# Editing a nanobody against FlbT

The target is the flagellum biosynthesis protein FlbT from Rhodospirillales.

Target sequence: MPLKITLAPEEKIIVNGAVLANAGHPATLTVLNQAQILRGKDILTEAEATSPATRIYFVLQCLYLFPDRAEDYRRAAEGFLADYAAAAPSGTAIVATIVEQLTAGHIYQALRAARKLLAHEKEILAHVSDPA

Starting nanobody, numbered sequentially along its chain: QVQLQESGGGLVQAGGSLRLSCAASGSLTGVLFTGWYRQAPGKEREFVAAINSRGGTNYADSVKGRFTISRDNAKNTVYLQMNSLKPEDTAVYYCAVHTVSRGFSSYWGQGTQVTVSS

Predicted structure:
């Protein structure tokens, strides 16, 4: 199924590791075959990966964007996911989705599931500040 | 390399109770958690409950207060106690073990039918 991507002016996208920016008017691109694509709003920088969930997201992002370096990223993801599941049982459904997608080789779907883990971590931190 | 055998499903009246069992055998190293999932006809599979390696539990909002997940380590068996059952709980229930020892793996049972009549 072809993927259609609409880029606003100055919007960035990564395609197979190359960073592209739309330098002009809004444009719609059709991706005709398989490619590793990540939109700028979905990119997490290494400096931003300061929490358990952001570290998981960052490593999965790298696994997705750089499959030829997968072994180190996969090993890091294994460790981070195990630690998260052990420490935050309320996140186990999300971790399960991530693991299922990684088991099936669907790295992009695993990365998208990890966005929910970011939100879940935020929610956990909010509830820890509520002593009732 | 994990084999799962579910049991305990059946037909029950609304308000009744059932206990599901998931017996695990094989290599159990690197287990993140064991979970229960369910799938009603025409719907996507959904999360029900999980128990992690440290005994921590998690429940879907729709079952909190009615369902309890527990584990018997001596029998390598995880249970789902389902109380106050509603017709909406009717589904095939699956157990799953998620592991990360040498890569990611998810192991699923065959499923057991739970039918709650009104």
């Amino acid at each position: 199924m072809p993927l259609k991507i609409t880029l606003a002016p100055e919007e960035k996208i990564i395609v197979n590791g190359a960073v592209l920016a739309n330098a002009g008017h809004p444009a719609t691109l059709t991706v005709l075959n398989q490619a590793q694509i990540l939109r700028g709003k979905d990119i997490l920088t290494e400096a931003e990966a300061t929490s358990p969930a952001t570290r998981i997201y960052f490593v999965l992002q790298c696994l997705y964007l750089f499959p030829d370096r997968a072994e180190d990223y996969r090993r890091a993801a294994e460790g981070f996911l195990a630690d998260y599941a052990a420490a935050a049982p309320s996140g186990t459904a999300i971790v399960a989705t991530i693991v299922e997608q990684l088991t099936a080789g669907h790295i992009y779907q695993a990365l998208r599931a990890a966005r929910k883990l970011l939100a879940h971590e935020k929610e956990i931190l909010a509830h820890v500040s509520d002593p009732a | 390399q994990v084999q799962l055998q579910e049991s305990g499903g059946g037909l029950v009246q609304a308000g009744g109770s059932l206990r599901l069992s998931c017996a695990a055998s094989g290599s159990l190293t690197g287990v993140l958690f064991t979970g229960w999932y369910r799938q009603a006809p025409g719907k996507e599979r959904e999360f029900v409950a999980a128990i992690n390696s440290r005994g921590g539990t998690n429940y879907a909002d729709s079952v909190k207060g009615r369902f309890t997940i527990s584990r018997d380590n001596a029998k390598n068996t995880v249970y789902l106690q389902m109380n106050s059952l509603k017709p909406e709980d009717t589904a095939v229930y699956y157990c799953a073990v998620h592991t990360v020892s040498r890569g990611f793996s998810s192991y699923w049972g065959q499923g057991t039918q739970v039918t709650v009549s009104s």

All structures here are predictions, and every change in binding is computed from them rather than measured.

## 1. What do serine in place of Phe33 and isoleucine in place of Val100 do to the nanobody?

Phe33, in the CDR1 loop, rests against the target's Thr92, Val95 and Ala96. Val100, in CDR3, meets target Glu78.

Result: Predicted binding is reduced, and the starting design remains the parent. The mutant cannot be placed reliably on the target. Serine probably leaves a largely nonpolar patch uncovered, though either edit could be responsible.

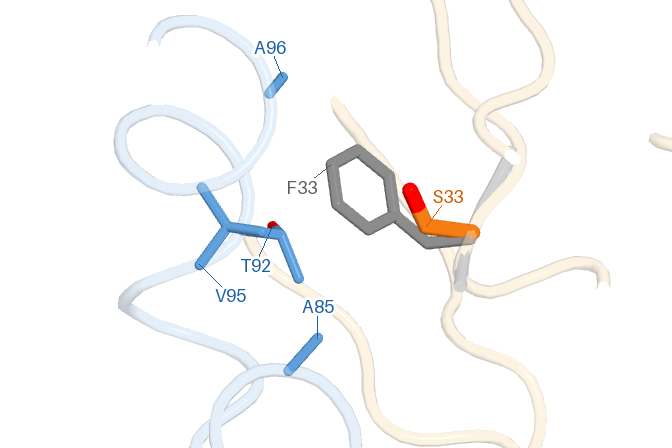
Serine (orange) in place of Phe33 (gray), overlaid on the parent's pose, with target Ala85, Thr92, Val95 and Ala96 in blue. These views use one predicted model apiece and draw its polar contacts as dashes; some don't hold up in repeat predictions, and the text doesn't count them.

## 2. How does the nanobody fare with leucine in place of Ser105?

Ser105, in CDR3, only grazes the target's Val99 and Thr103.

Result: The edit is predicted to impair binding and is dropped. No dependable binding position emerges, and serine's faint contacts do not explain the loss.

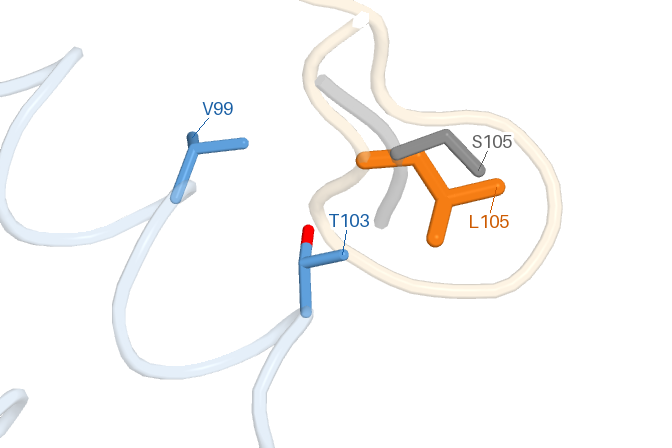
Leucine in place of Ser105, on the parent's pose beside target Val99 and Thr103.

## 3. What about isoleucine in place of Leu32, with tyrosine in place of Ser105?

The binder's Leu32, in CDR1, leans on target Ala82, while its Ser105 skims target Val99 and Thr103.

Result: Predicted binding is improved, and this mutant becomes the parent. Ile32 reaches target Ala85 as well as Ala82, and the Tyr105 backbone hydrogen-bonds to target Thr103. Binder Phe33 also gains contact with Ala85, and the backbone of binder Arg102 bonds to target Glu78, although some contacts with target Val99 and Glu100 disappear. The loops may sit better against the target's helices, but neither edit can take sole credit.

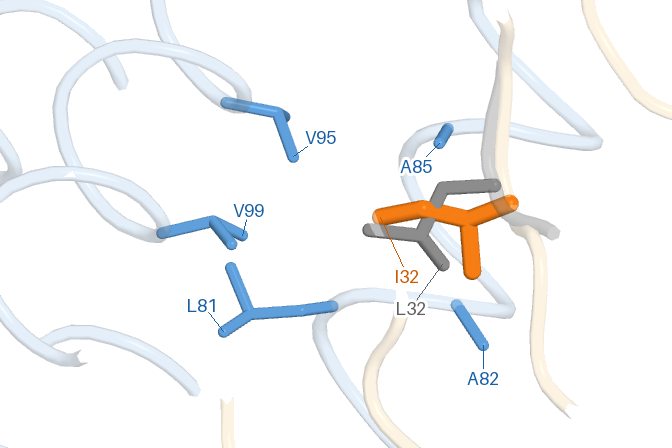
Isoleucine in place of Leu32, with target Leu81, Ala82, Ala85, Val95 and Val99.

## 4. Does glutamine in place of Tyr105 matter?

The binder's Tyr105 holds target Thr103 through a backbone hydrogen bond.

Result: Predicted binding is weaker, so tyrosine stays. The mutant's placement is uncertain. Glutamine has the same backbone atoms, which suggests that the aromatic ring supports the loop in a way that glutamine, and earlier leucine, do not.

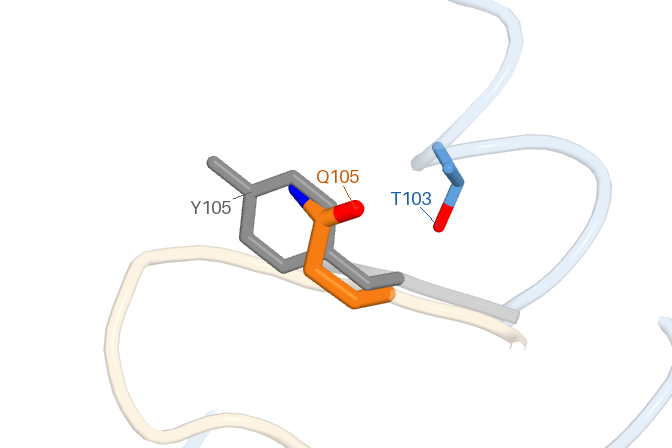
Glutamine in place of Tyr105, near target Thr103.

## 5. What happens with proline in place of Gly103?

The backbone of Gly103, in CDR3, hydrogen-bonds to target Glu78.

Result: This edit is predicted to be very damaging and is not kept. The complex cannot be modelled with confidence. Proline lacks an amide hydrogen and restricts the backbone, so it could both break the bond and distort the loop.

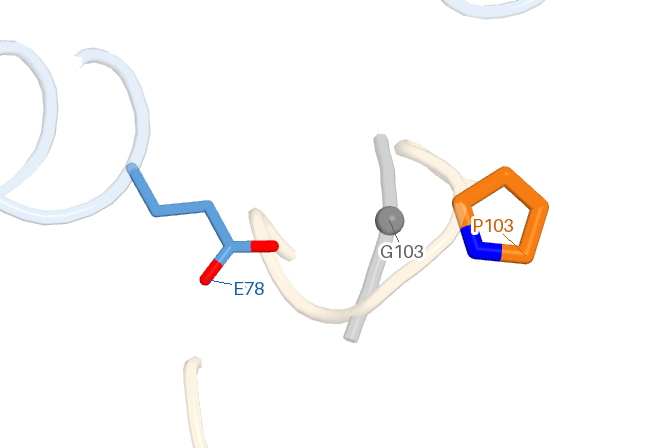
Proline in place of Gly103, next to target Glu78.

## 6. What is the effect of leucine in place of Ala50?

Ala50, in CDR2, makes only glancing contact with target Thr92.

Result: Predicted binding is stronger, and Leu50 joins the parent. It sits firmly against Thr92, probably filling space that alanine's methyl group leaves empty. Binder Asn58 trades its hydrogen bond with Thr92 for one to the backbone of target Pro89, and binder Val100 gains contact with target Val99.

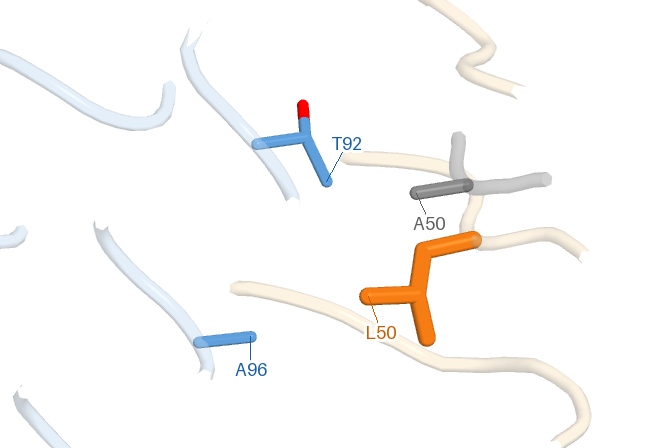
Leucine in place of Ala50, with target Thr92 and Ala96.

## 7. How does glutamate in place of Phe104 fare?

Phe104, in CDR3, nestles among the target's Arg74, Ala77, Glu78, Leu81 and Leu102, and its backbone bonds to target Thr103.

Result: Predicted binding is sharply reduced, and phenylalanine is retained. No reliable complex emerges. Glutamate would put a negative charge in a largely nonpolar pocket beside Glu78, a cost that nearby Arg74 apparently cannot offset.

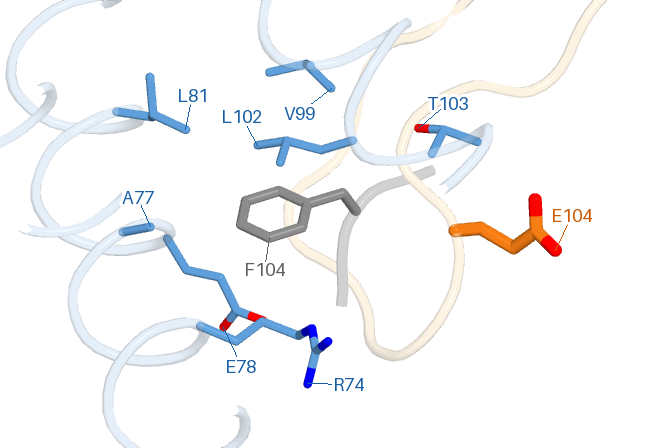
Glutamate in place of Phe104, on the parent's pose among target Arg74, Ala77, Glu78, Leu81 and Leu102.

## 8. What follows from asparagine in place of Ile32 and glutamate in place of Leu50?

Binder Ile32 covers target Ala82 and Ala85, and binder Leu50 lies against target Thr92.

Result: The pair is predicted to impair binding severely, and the parent stands. The new contacts are uncertain. Both edits turn hydrophobic side chains into polar ones, which are probably costly to bury here, but their effects cannot be separated.

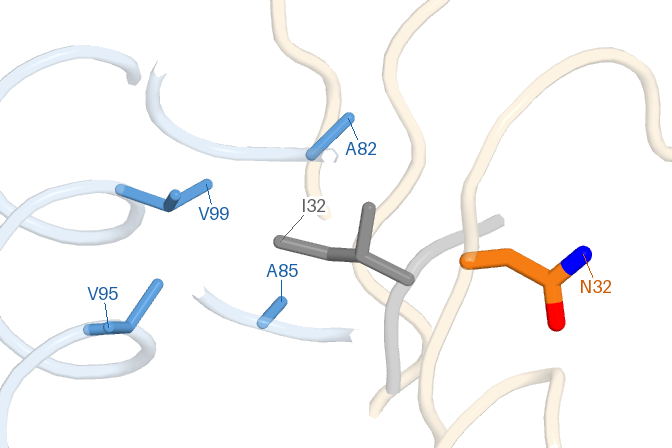
Asparagine in place of Ile32, on the parent's pose with target Ala82, Ala85, Val95 and Val99.

## 9. What do isoleucine in place of Asn58 and asparagine in place of Ser106 change?

Asn58, in CDR2, bonds to the backbone of target Pro89 and touches target Thr92. The backbone of Ser106, in CDR3, bonds to target Thr103.

Result: Predicted binding is much weaker, and neither edit is kept. The mutant has no clear position on the target. Isoleucine's side chain cannot replace asparagine's hydrogen bond, though the larger residue at 106 may also contribute.

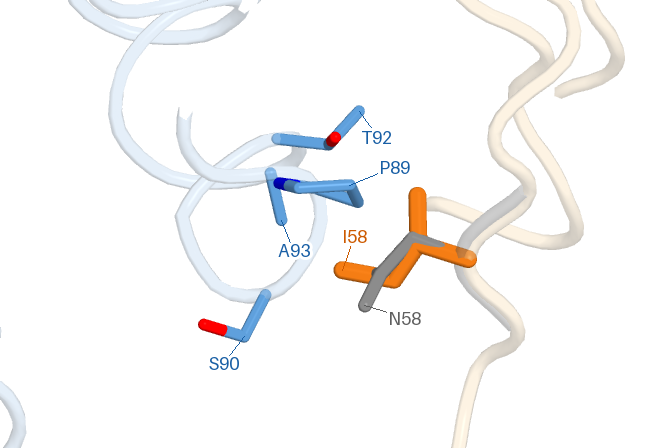
Isoleucine in place of Asn58, on the parent's pose near target Pro89, Ser90, Thr92 and Ala93.

## 10. How about methionine in place of Thr99, with aspartate in place of Gly103?

In CDR3, Thr99 brushes target Val99, and Gly103 makes its backbone bond to target Glu78.

Result: The combination is predicted to be highly damaging and is discarded. Its placement is unresolved. Aspartate could repel Glu78 or, like proline, disturb a turn that suits glycine. Methionine's share is unknown.

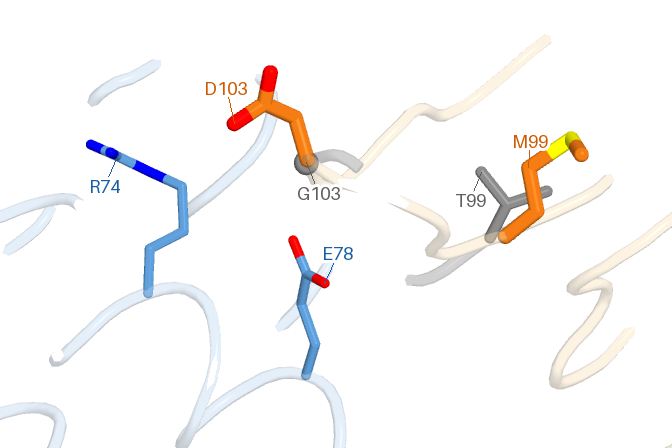
Aspartate in place of Gly103 and methionine in place of Thr99, on the parent's pose with target Arg74 and Glu78.

## 11. What does lysine in place of Val100 do?

The binder's Val100 now touches the target's Glu78, Ala82 and Val99.

Result: Predicted binding is greatly reduced, so valine stays. There is no dependable structure to inspect. Lysine could in principle pair with Glu78, but this spot seems to suit a compact nonpolar group better than a long, charged one.

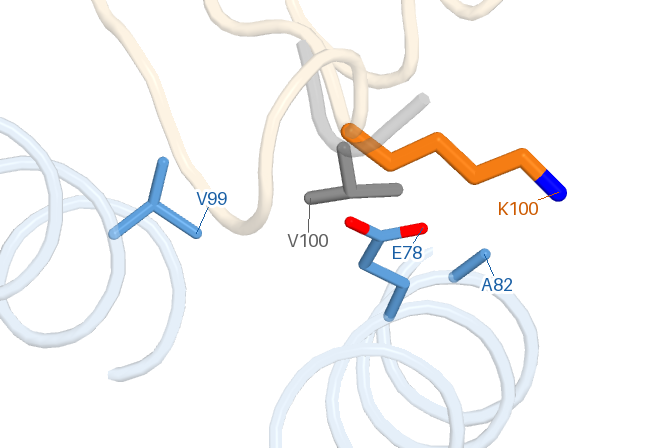
Lysine in place of Val100, on the parent's pose beside target Glu78, Ala82 and Val99.

## 12. What if lysine in place of Val100 comes with arginine in place of Ser106?

Binder Val100 meets target Glu78, Ala82 and Val99, while binder Ser106 bonds through its backbone to target Thr103.

Result: Predicted binding is far weaker than the parent's, and both edits are dropped. The binding position is again uncertain. Lysine alone produces a large loss, so this says little about arginine.

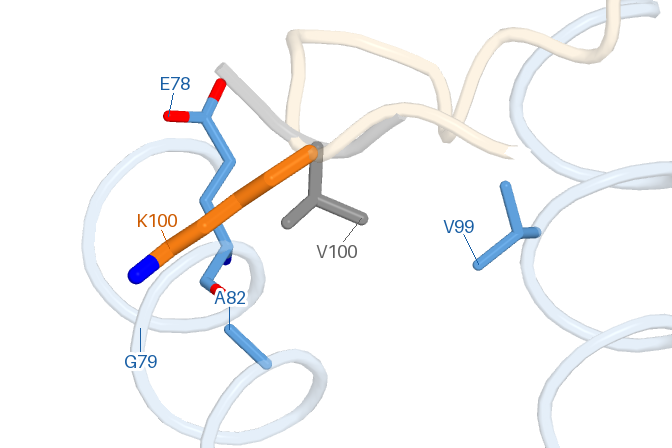
Lysine in place of Val100, on the parent's pose with target Glu78, Gly79, Ala82 and Val99.

## 13. How do tyrosine in place of Gly56 and leucine in place of Ser106 fare?

Gly56, in CDR2, is just within reach of target Pro89. Binder Ser106 supplies a backbone bond to target Thr103.

Result: Together they are predicted to impair binding heavily, leaving the parent as it is. The mutant's contacts cannot be assigned reliably. Both edits add bulk where the parent is small, so crowding at either site is plausible.

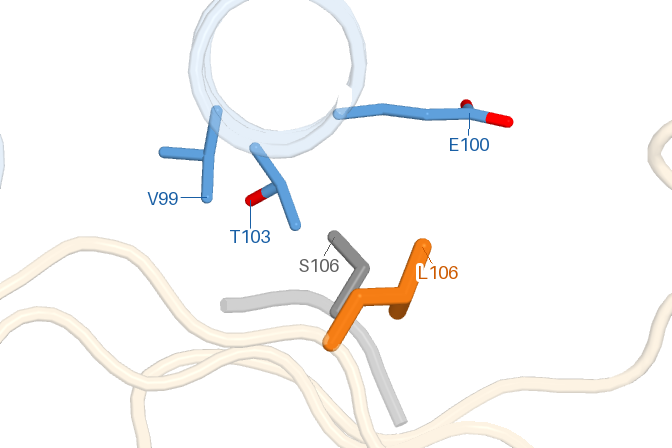
Leucine in place of Ser106, with target Val99, Glu100 and Thr103.

## 14. What comes of leucine in place of His98, alongside lysine in place of Val100?

In CDR3, His98 rests on target Ala96, and Val100 on target Glu78, Ala82 and Val99.

Result: Predicted binding is steeply reduced, and the mutant is set aside. No convincing complex emerges. Lysine could account for the loss, leaving leucine's own effect unknown.

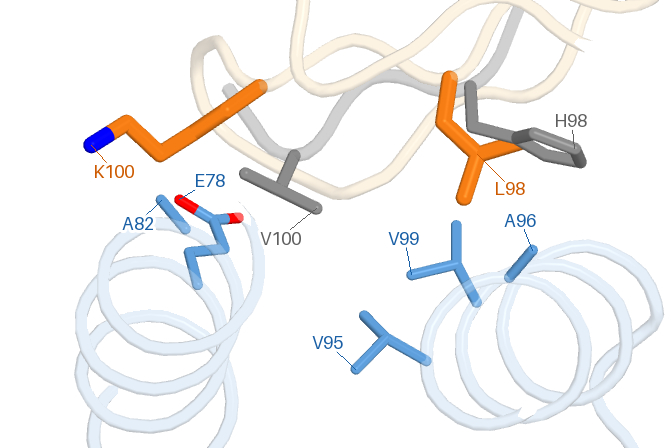
Lysine in place of Val100 and leucine in place of His98, on the parent's pose with target Glu78, Ala82, Ala96 and Val99.

## 15. What about aspartate in place of Ser101 and glutamine in place of Gly103?

Both CDR3 residues meet target Glu78, Ser101 lightly and Gly103 through its backbone bond.

Result: These edits are predicted to be severely damaging, and neither is carried forward. The mutant's placement is unclear. Losing glycine may again strain the loop, and aspartate may add repulsion from Glu78.

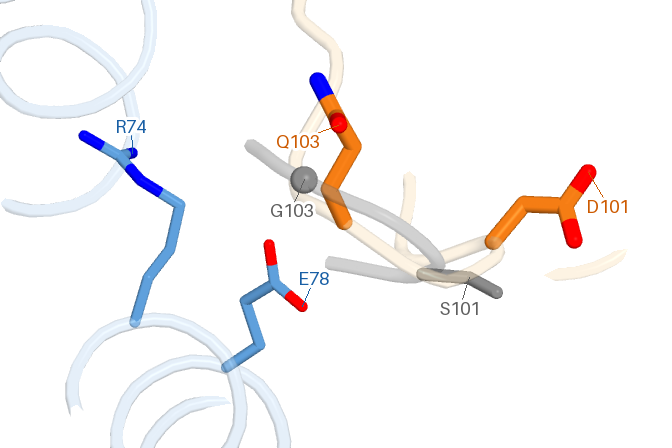
Glutamine in place of Gly103 and aspartate in place of Ser101, near target Arg74 and Glu78.

## 16. What happens with leucine in place of Phe33 and arginine in place of Ser101?

Binder Phe33 covers the target's Ala85, Thr92, Val95 and Ala96, while binder Ser101 grazes target Glu78.

Result: Predicted binding is greatly improved, and this mutant becomes the parent. Leu33 touches the same residues as phenylalanine, and Arg101 still only grazes Glu78. Binder Leu50 gains target Ala93, and binder Asn58 bonds to the backbone of target Ser90, while a few other contacts lapse, including that between binder Ile32 and target Ala85.

Leucine may let the neighboring CDR2 settle more snugly, and arginine may attract Glu78 from a distance. The contacts do not explain the size of the gain or show which edit supplies it.

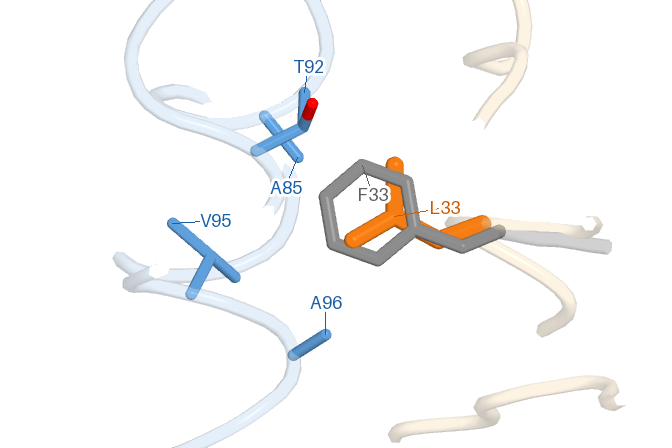
Leucine in place of Phe33, with target Ala85, Thr92, Val95 and Ala96.

## 17. What do methionine in place of Leu50 and arginine in place of Gly103 do?

Binder Leu50 lies against target Thr92 and Ala93, and the backbone of binder Gly103 bonds to target Glu78.

Result: Predicted binding is much weaker, so the parent is retained. Met50 contacts target Ala96 instead, Arg103 merely brushes Glu78, and binder Asn58 loses its bond to target Pro89. The lost Glu78 bond fits a preference for glycine at 103, but the changes in CDR2 could matter too.

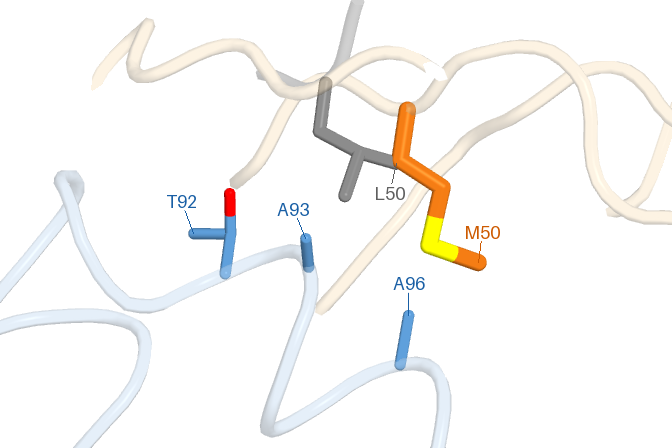
Methionine in place of Leu50, with target Thr92, Ala93 and Ala96.

## What FlbT wants from a binder

The best design is mutant 16: QVQLQESGGGLVQAGGSLRLSCAASGSLTGVILTGWYRQAPGKEREFVALINSRGGTNYADSVKGRFTISRDNAKNTVYLQMNSLKPEDTAVYYCAVHTVRRGFYSYWGQGTQVTVSS

It carries Ile32, Leu33, Leu50, Arg101 and Tyr105. Its interface is modelled with confidence, and its predicted binding is far stronger than the starting nanobody's.

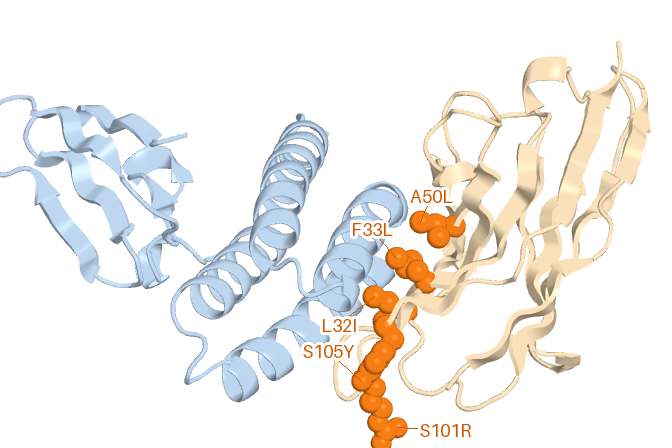
The final complex, with the target in pale blue, the binder in pale orange and side chains that differ from the start as orange spheres.

The predictions favor nonpolar side chains against FlbT's alanine-rich helices: medium-sized, branched ones at binder positions 32, 33 and 50, a compact valine at 100, and phenylalanine at 104 in the pocket by target Leu81 and Leu102.

They also favor hydrogen bonds at both ends of this surface. Binder Asn52 and Asn58 hold the target backbone at Ala85, Ala86, Pro89 and Ser90. In CDR3, the Gly103 backbone holds target Glu78, and those of Tyr105 and Ser106 hold target Thr103. Framework Arg45 adds a salt bridge to target Glu100, though no edit tests it.

The edits to avoid, by these predictions, are charged residues at binder positions 100 and 104, leucine or glutamine at 105, and replacements for Gly103, especially proline. Polar residues at 32, 33 or 50, loss of Asn58 and larger residues at 106 also look unfavorable, although that evidence comes only from paired edits.